Designing a minibinder for a bacterial gamma-glutamylcyclotransferase

Target sequence: MADLLYFTFGSNMLQSQMRVRCPDARFRTTVRVDGYELCFPMISFTRGGMGVASIRHNKDAYVEGVVYEMTEDDFARMDRYENEGTKYRRANIKISGLEGVETYFSRLDDGHHYPPSEEYLNAVIQGATEHGLSEEYLQSLHQFRHKDGE

Starting binder sequence: DSEFLEKVEDLFDKFENELKEVILDKFKSGEKSEEENEKFEKEVKKVIKKYSEKFMKLSEKNGLFEDAVKKFKSIIRVVKKFVKKHA

Co-folded model of the target and the binder:
Amino acid sequence: MADLLYFTFGSNMLQSQMRVRCPDARFRTTVRVDGYELCFPMISFTRGGMGVASIRHNKDAYVEGVVYEMTEDDFARMDRYENEGTKYRRANIKISGLEGVETYFSRLDDGHHYPPSEEYLNAVIQGATEHGLSEEYLQSLHQFRHKDGE
Amino acid sequence: DSEFLEKVEDLFDKFENELKEVILDKFKSGEKSEEENEKFEKEVKKVIKKYSEKFMKLSEKNGLFEDAVKKFKSIIRVVKKFVKKHA
């Protein structure tokens, strides 16, 4: 069965948010993806300079997240939410045991870290908690809280 | 009026998108010369001017003036800090 699959590692793990953005999407599974790290490399000028989530290659790291089964209409909706082609780019990601999984990568990664807002990070953590991601990963998310000089 | 609020959000999204294209072009070049920094600043100023004009027209016609102006000024402030950090 060749489904359209979407991997999320950010606030789209929050079920209430995802239900609004992609009403026909269905939860498929949680996954751990080795060789990537969660990062906040892209500044949002419209949201006070906070960082928005992406992933980047790191052979010594991993990211956990959720895979959804998508309709074509849901991907079109998500492309608009993610401003595909300007802010993010949709591309394949290799996930063991699954075929044709896509995710959104930021188009900007200048090596800087832009702290996410508390609200945005809480949405990521709540989504991760709702899906029962590992305790080790959940603890790691708290490292992104902005406590160092704002 | 929800249609007006959508137009404001759409304008701010377009403003950010154009700014990020200028930033993307600078980072893809990889050049860090003083001349490239001056070009970058000039291009950012052009985008700010363009969207300042569009925003003023939208605000005058629709009367949702004060909060939208504050948010627009906040965006510009963040952009200027970003440019200063990378110049």

All structures and binding effects here are computed, not measured, and they may be mistaken.

Candidate 1. E16R replaces a glutamate on the binder's first helix that lies along target Ser44, hydrogen-bonds to Thr46 and the Phe45 backbone, and forms a salt bridge with Lys87. By the model's reckoning, the variant is a much weaker binder than the baseline, here the starting design. No reliable bound arrangement emerges. Arginine probably fails because it cannot accept the same hydrogen bonds and brings positive charge toward target Lys87.

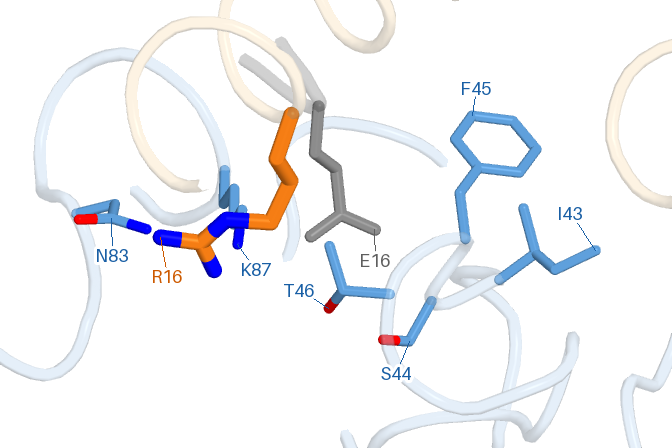
E16R is overlaid on the earlier pose near target Phe45, Thr46 and Lys87, with the old side chain gray, the new one orange and target residues blue. Each close-up shows one of several predicted models, with close polar atoms joined by dashes; only those that persist from model to model count as bonds in the text.

Candidate 2. F82Y adds a hydroxyl to a ring on the third helix that rests against target Ile43, Phe45 and Tyr114. Relative to the baseline, the change raises predicted affinity. Tyr82 keeps those contacts and gains a hydrogen bond to target Asp110, while binder Lys71 comes against target Thr46. Tyrosine seems to suit a spot where a nonpolar surface borders an acidic group. This design becomes the baseline.

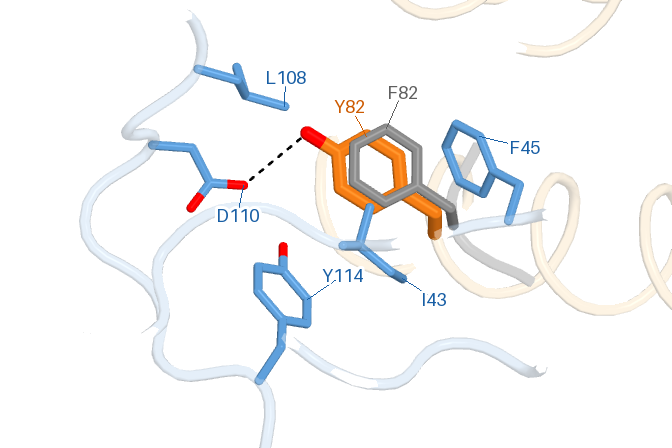
F82Y is shown with target Ile43, Phe45, Asp110 and Tyr114.

Candidate 3. F27L/V78A/V79A shrinks three nonpolar side chains. Binder Phe27 touches target Leu108 and Asp110, both valines touch target Phe45, and Val78 also reaches Gly48. The modelled grip on the target loosens sharply, and the binder has no dependable placement. Removing this much nonpolar surface at once may leave the interface underfilled, though no single change can be blamed.

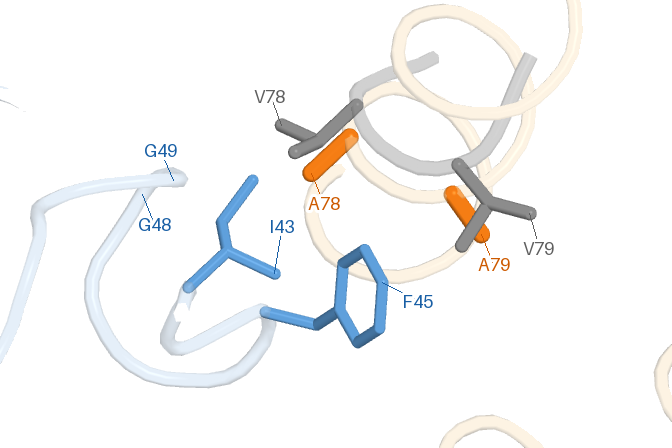
V78A and V79A are shown with target Ile43, Phe45, Gly48 and Gly49.

Candidate 4. I23V trims a first-helix side chain that contacts target Phe45 and Leu108. In its presence, predicted binding appears essentially unaffected. Val23 stays against Leu108 but no longer reaches Phe45, perhaps a cheap loss because other binder residues still surround that ring. The baseline keeps isoleucine.

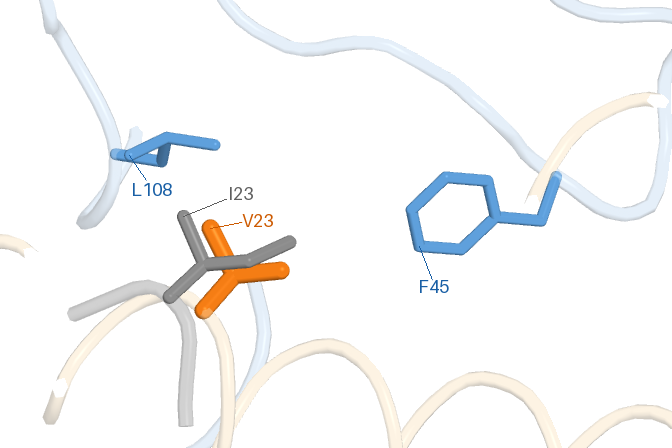
I23V is shown with target Phe45 and Leu108.

Candidate 5. K71Y puts an aromatic ring on the third helix, where the lysine leans on target Thr46. The computed consequence is greatly weakened binding. Tyr71 makes a hydrogen bond to the Thr46 backbone, so the contacts alone do not explain the drop. A broad, stiff ring may fit beside this target loop less well than a flexible chain.

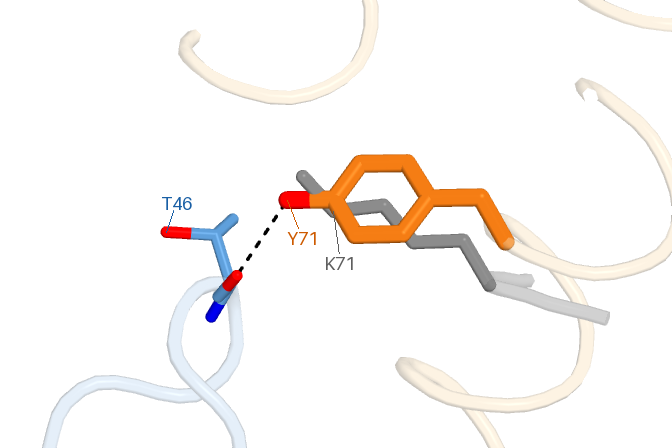
K71Y is shown with target Thr46.

Candidate 6. E16A/N17H/V78A alters the glutamate tied to target Phe45, Thr46 and Lys87, an asparagine against target Thr86, and the valine over target Phe45 and Gly48. The model rates the variant a far weaker binder than the baseline and cannot place it with confidence. Losing the Glu16 carboxylate is a likely cause, given candidate 1, but the other changes may contribute.

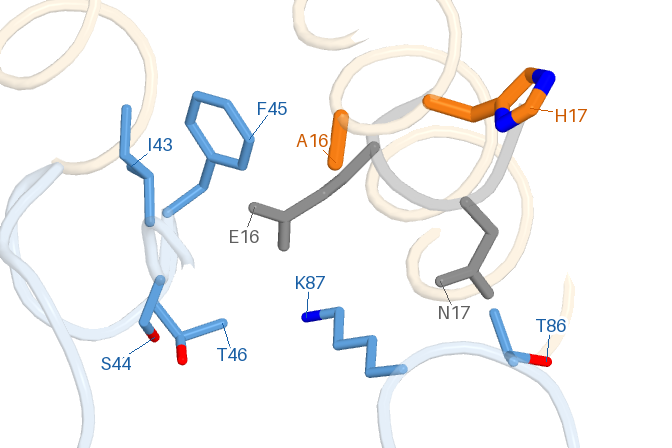
E16A and N17H are shown with target Phe45, Thr46, Thr86 and Lys87.

Candidate 7. K20D/V79A/H86N changes both contacting helices. Binder Lys20 touches target Met42 and Phe45 and hydrogen-bonds to the Ile43 backbone, and Val79 touches Phe45. Binder His86 lies against target His112 and hydrogen-bonds to Asp110 and Tyr114. Together the changes raise predicted affinity above the baseline. Asp20 forms a salt bridge with target Lys87, Ala79 still meets Phe45, and Asn86 only grazes His112 and Tyr114. Binder Glu16 and Asn17 gain hydrogen bonds to target Ser44 and Asn83, respectively. Meanwhile binder Ile23 leaves target Leu108, and Tyr82 loses both Phe45 and its bond to Asp110. Swapping a positive charge for a negative one near Lys87 plausibly outweighs these losses, although that change is not tested alone. All three are carried forward.

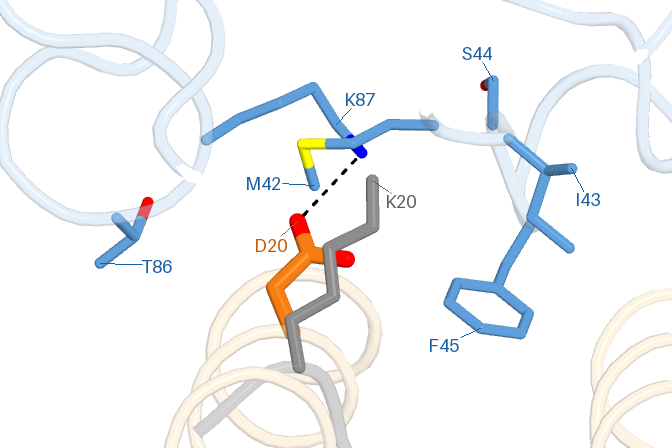
K20D is shown with target Met42, Ile43, Phe45 and Lys87.

Candidate 8. L24S/K71M/Y82E replaces the leucine against target Arg107 and Leu108, the lysine against Thr46, and the tyrosine against Ile43 and Tyr114. The predicted grip becomes much looser, with no trustworthy model of the complex. Serine gives up nonpolar surface, and glutamate puts an acid near target Asp110 in place of a ring. Either could be costly, and neither can be separated from the effect of K71M.

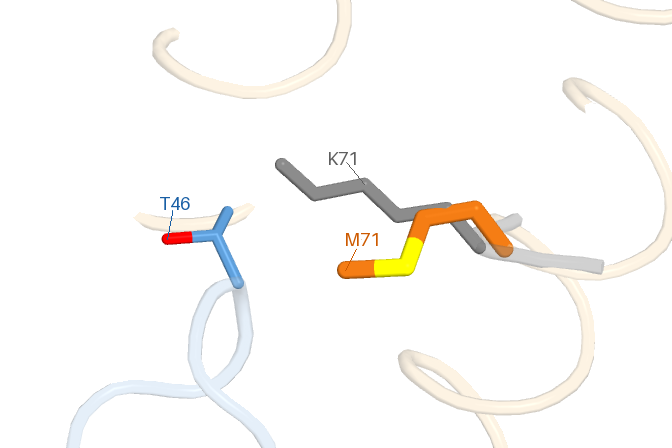
K71M is overlaid on the earlier pose beside target Thr46.

Candidate 9. F27L, now alone, replaces the first-helix ring that touches target Leu108 and Asp110. With this change, modelled binding appears enhanced. Leu27 keeps both contacts, and binder Asp20 and Ile23 now meet target Leu108. Less favorably, binder Asn17 leaves target Thr86, Glu21 loses a salt bridge to target Arg107, and Lys28 comes near that like-charged arginine. The smaller side chain may let the helix settle more closely around Leu108. F27L joins the baseline. Both it and V79A were part of candidate 3, so that loss probably reflects the combination or the earlier background.

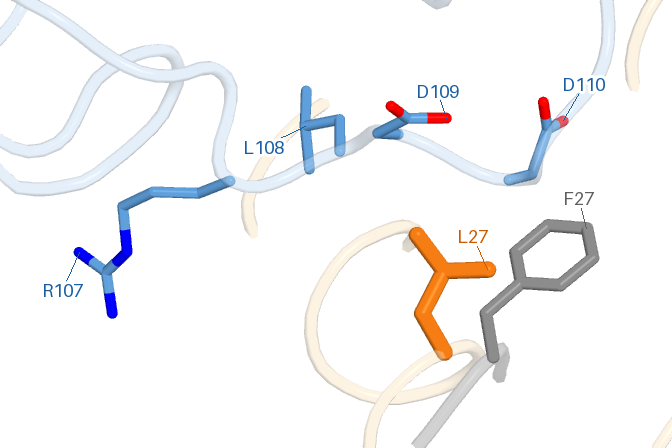
F27L is shown with target Arg107, Leu108, Asp109 and Asp110.

Candidate 10. N17R/I23V/I75M changes an asparagine that just brushes target Asn83 and Thr86, the isoleucine against Phe45 and Leu108, and a third-helix isoleucine against Phe45 and Thr46. The predicted result is preserved binding. Arg17 reaches target Asn83 and hydrogen-bonds to it, Val23 keeps only Leu108, and Met75 retains the old contacts. Binder Glu16 lies less snugly against target Ser44. Small gains and losses may cancel, and the baseline stands.

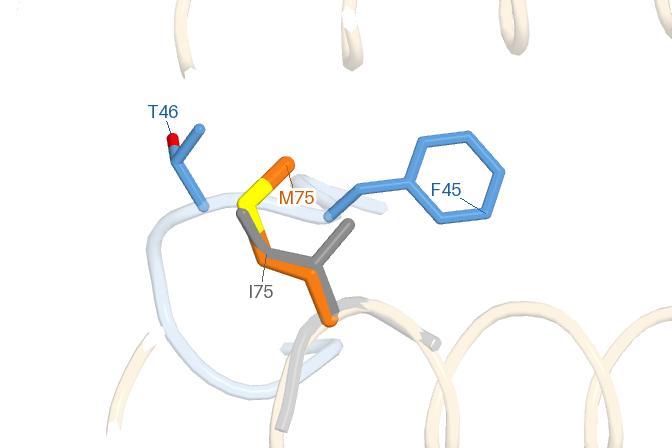
I75M is shown with target Phe45 and Thr46.

Candidate 11. E34K reverses a charge on the second helix, at a position with no lasting target contact. By the model's reckoning, the variant is about as good a binder as the baseline. Lys34 also stays clear of the target, presumably too far away for its charge to matter. The change is not kept.

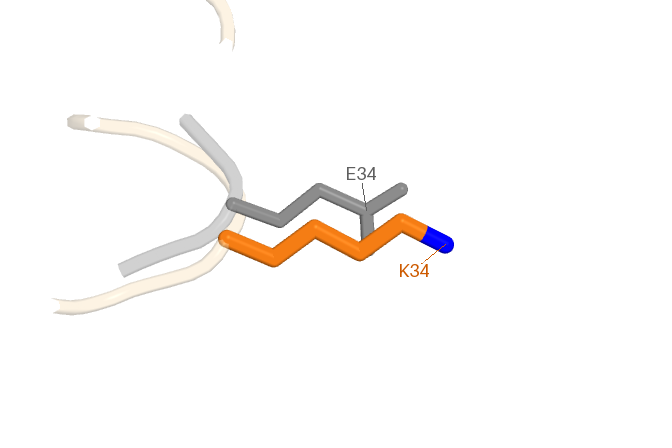
E34K is shown with no target residue close enough to draw.

Candidate 12. D13L/E16H/K28Y changes three first-helix residues. Binder Asp13 has no steady partner, Glu16 bonds to target Ser44, Phase45's neighbor Thr46, the Phe45 backbone and Lys87, and Lys28 sits near target Arg107. The combination greatly lowers computed affinity, leaving the binder without a convincing pose. Any relief from removing the positive charge near Arg107 is not enough. Histidine cannot supply the negative charge of Glu16, which fits the earlier losses at this position, though it is not isolated here.

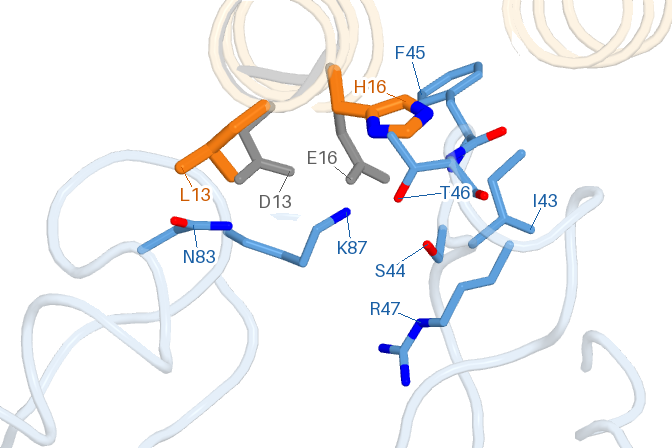
E16H and D13L are overlaid on the earlier pose near target Ser44, Phe45, Thr46 and Lys87.

Candidate 13. D1S/Y51N/E60A alters the binder's first residue and two on its second helix, none in regular contact with the target. The modelled grip neither tightens nor loosens appreciably. The replacements make no steady contacts either, which likely explains the indifference, and the baseline is unchanged.

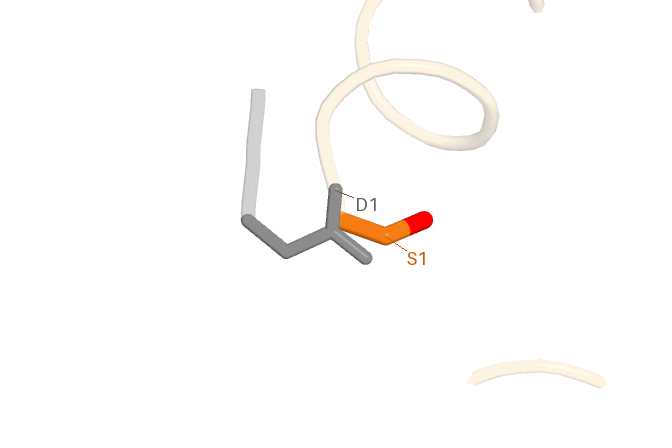
D1S is shown with no target residue near enough to draw.

Candidate 14. I23V is tried alone on the current baseline, where the isoleucine touches target Phe45 and Leu108. Predicted binding appears unaffected. This time Val23 holds both contacts, and binder Tyr82 regains Phe45. Either branched side chain seems adequate here, and isoleucine stays.

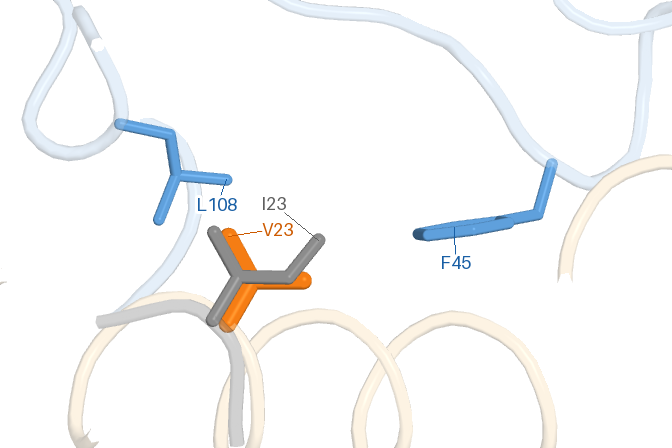
I23V is shown beside target Phe45 and Leu108.

Candidate 15. E31K/V78A/N86H changes a loop glutamate with no steady partner, the valine against target Phe45, Gly48 and Gly49, and the asparagine that skims Asp110, His112 and Tyr114. The computed consequence is binding at about the baseline level. Lys31 stays out of contact, and Ala78 only brushes the valine's partners and target Ile43. His86 again lies against target His112 and hydrogen-bonds to Asp110 and Tyr114, possibly offsetting the thinner contact at position 78. None of the changes is adopted.

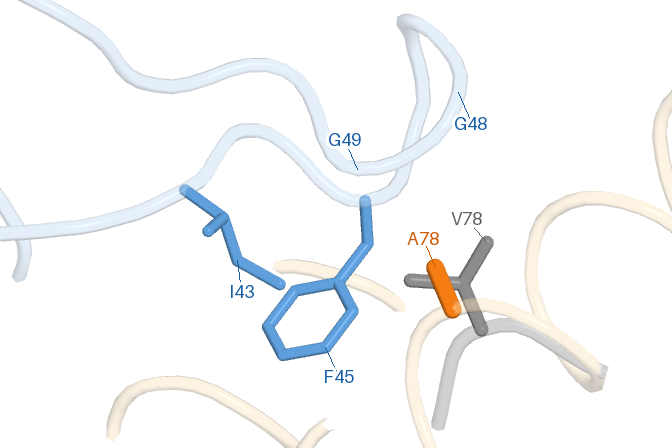
V78A is shown with target Ile43, Phe45, Gly48 and Gly49.

Candidate 16. L19Y/L24I/Y82R replaces a leucine against target Phe45, another against Arg107 and Leu108, and the tyrosine against Ile43. The model judges the variant a much weaker binder than the baseline. Tyr19 still touches Phe45, while Ile24 keeps only Leu108. Arg82 contacts target Met42, forms a salt bridge with Asp110, and hydrogen-bonds to Tyr114 and the backbones of Pro41 and Leu108. Binder Phe15, Lys71 and Ser74 also gain contacts, with target Phe45 and the backbones of Thr46 and Gly48, respectively. However, binder Glu16 loses its hydrogen bonds to target Ser44 and Thr46. The binder seems to shift at the expense of that anchor, and the many new polar contacts do not make up for it. Which change is responsible is unclear.

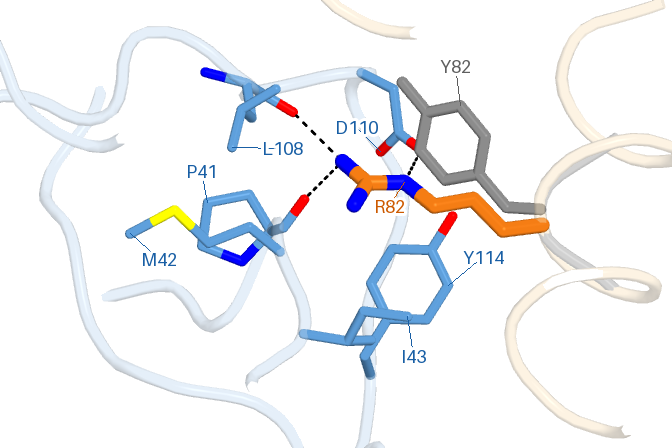
Y82R is shown near target Pro41, Met42, Leu108, Asp110 and Tyr114, with the old binder overlaid on the new pose.

Candidate 17. I75M, on its own, replaces the isoleucine that contacts target Phe45 and Thr46. The change keeps predicted affinity near baseline. Met75 covers the same residues, although binder Glu16 loses its hydrogen bond to target Ser44. The site appears to accept either nonpolar chain, and that bond alone seems dispensable. Isoleucine is retained.

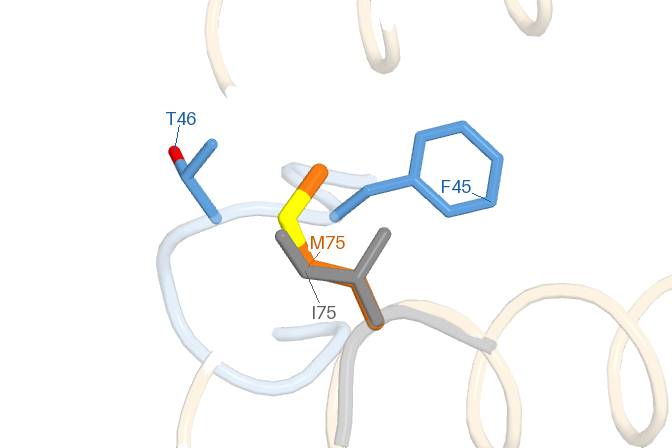
I75M is shown beside target Phe45 and Thr46.

Candidate 18. I23F introduces a ring where the isoleucine meets target Phe45 and Leu108. The predicted grip on the target loosens. Phe23 makes no lasting target contact. Binder Glu16 gains a hydrogen bond to the target Thr46 backbone, and Asn17 bonds to target Thr86 as Glu21 leaves it. Since valine is tolerated, the ring is probably too bulky for a space that suits smaller branched side chains. The change is dropped.

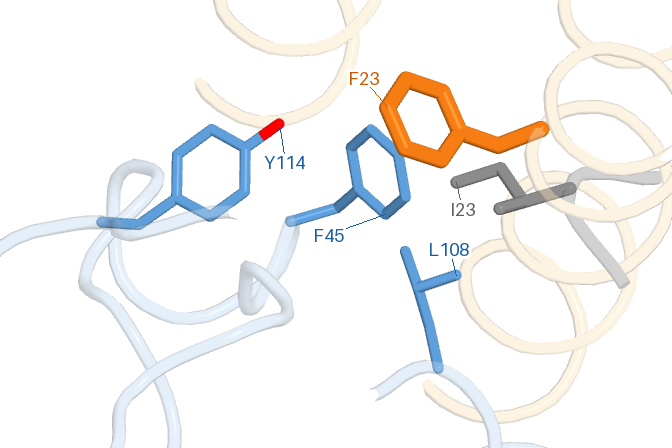
I23F is shown with target Phe45, Leu108 and Tyr114.

The best design overall is candidate 9, which carries K20D/F27L/V79A/F82Y/H86N. It is predicted to bind far better than the starting design, with a confidently modelled interface.

Final binder sequence: DSEFLEKVEDLFDKFENELDEVILDKLKSGEKSEEENEKFEKEVKKVIKKYSEKFMKLSEKNGLFEDAVKKFKSIIRVAKKYVKKNA

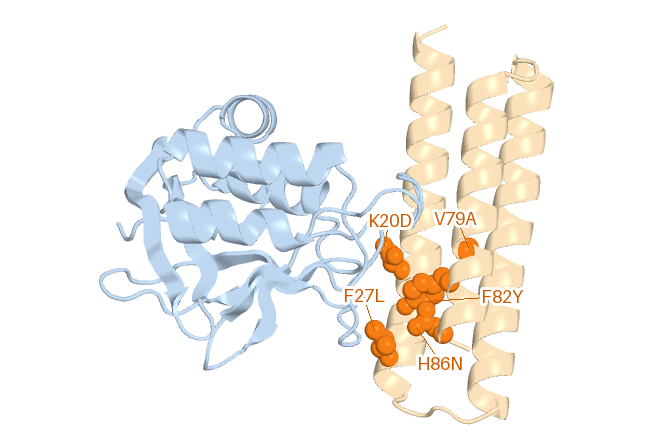
The final complex is shown with the target pale blue, the binder pale orange and the side chains that differ from the start as orange spheres.

The predictions favor a binder whose first and third helices enclose the target's Phe45 and Leu108 with moderately sized nonpolar side chains. Binder Leu19, Ile23, Ile75, Val78 and Ala79 surround Phe45, while Ile23, Leu24 and Leu27 cover Leu108. Position 23 takes isoleucine or valine, position 75 takes isoleucine or methionine, and position 27 prefers leucine to phenylalanine. At position 82, beside target Ile43, tyrosine is favored over phenylalanine, though its hydrogen bond to Asp110 does not persist in the final model.

The predictions also favor acidic side chains facing target Lys87. Binder Glu16 is the apparent anchor, pairing with that lysine and hydrogen-bonding to the loop from Ser44 to Thr46, and every candidate that replaces it fares far worse. Asp20 shares the same lysine, although its benefit is seen only alongside other changes. Binder Lys71 is best left against target Thr46.

The models argue against aromatic rings at binder positions 23 and 71 and, less certainly, against a charged residue at 82 or shrinking several nonpolar contacts at once. Changes tried away from the interface make little predicted difference, and extra hydrogen bonds appear to be a poor trade if they disturb Glu16 or the fit around Phe45 and Leu108.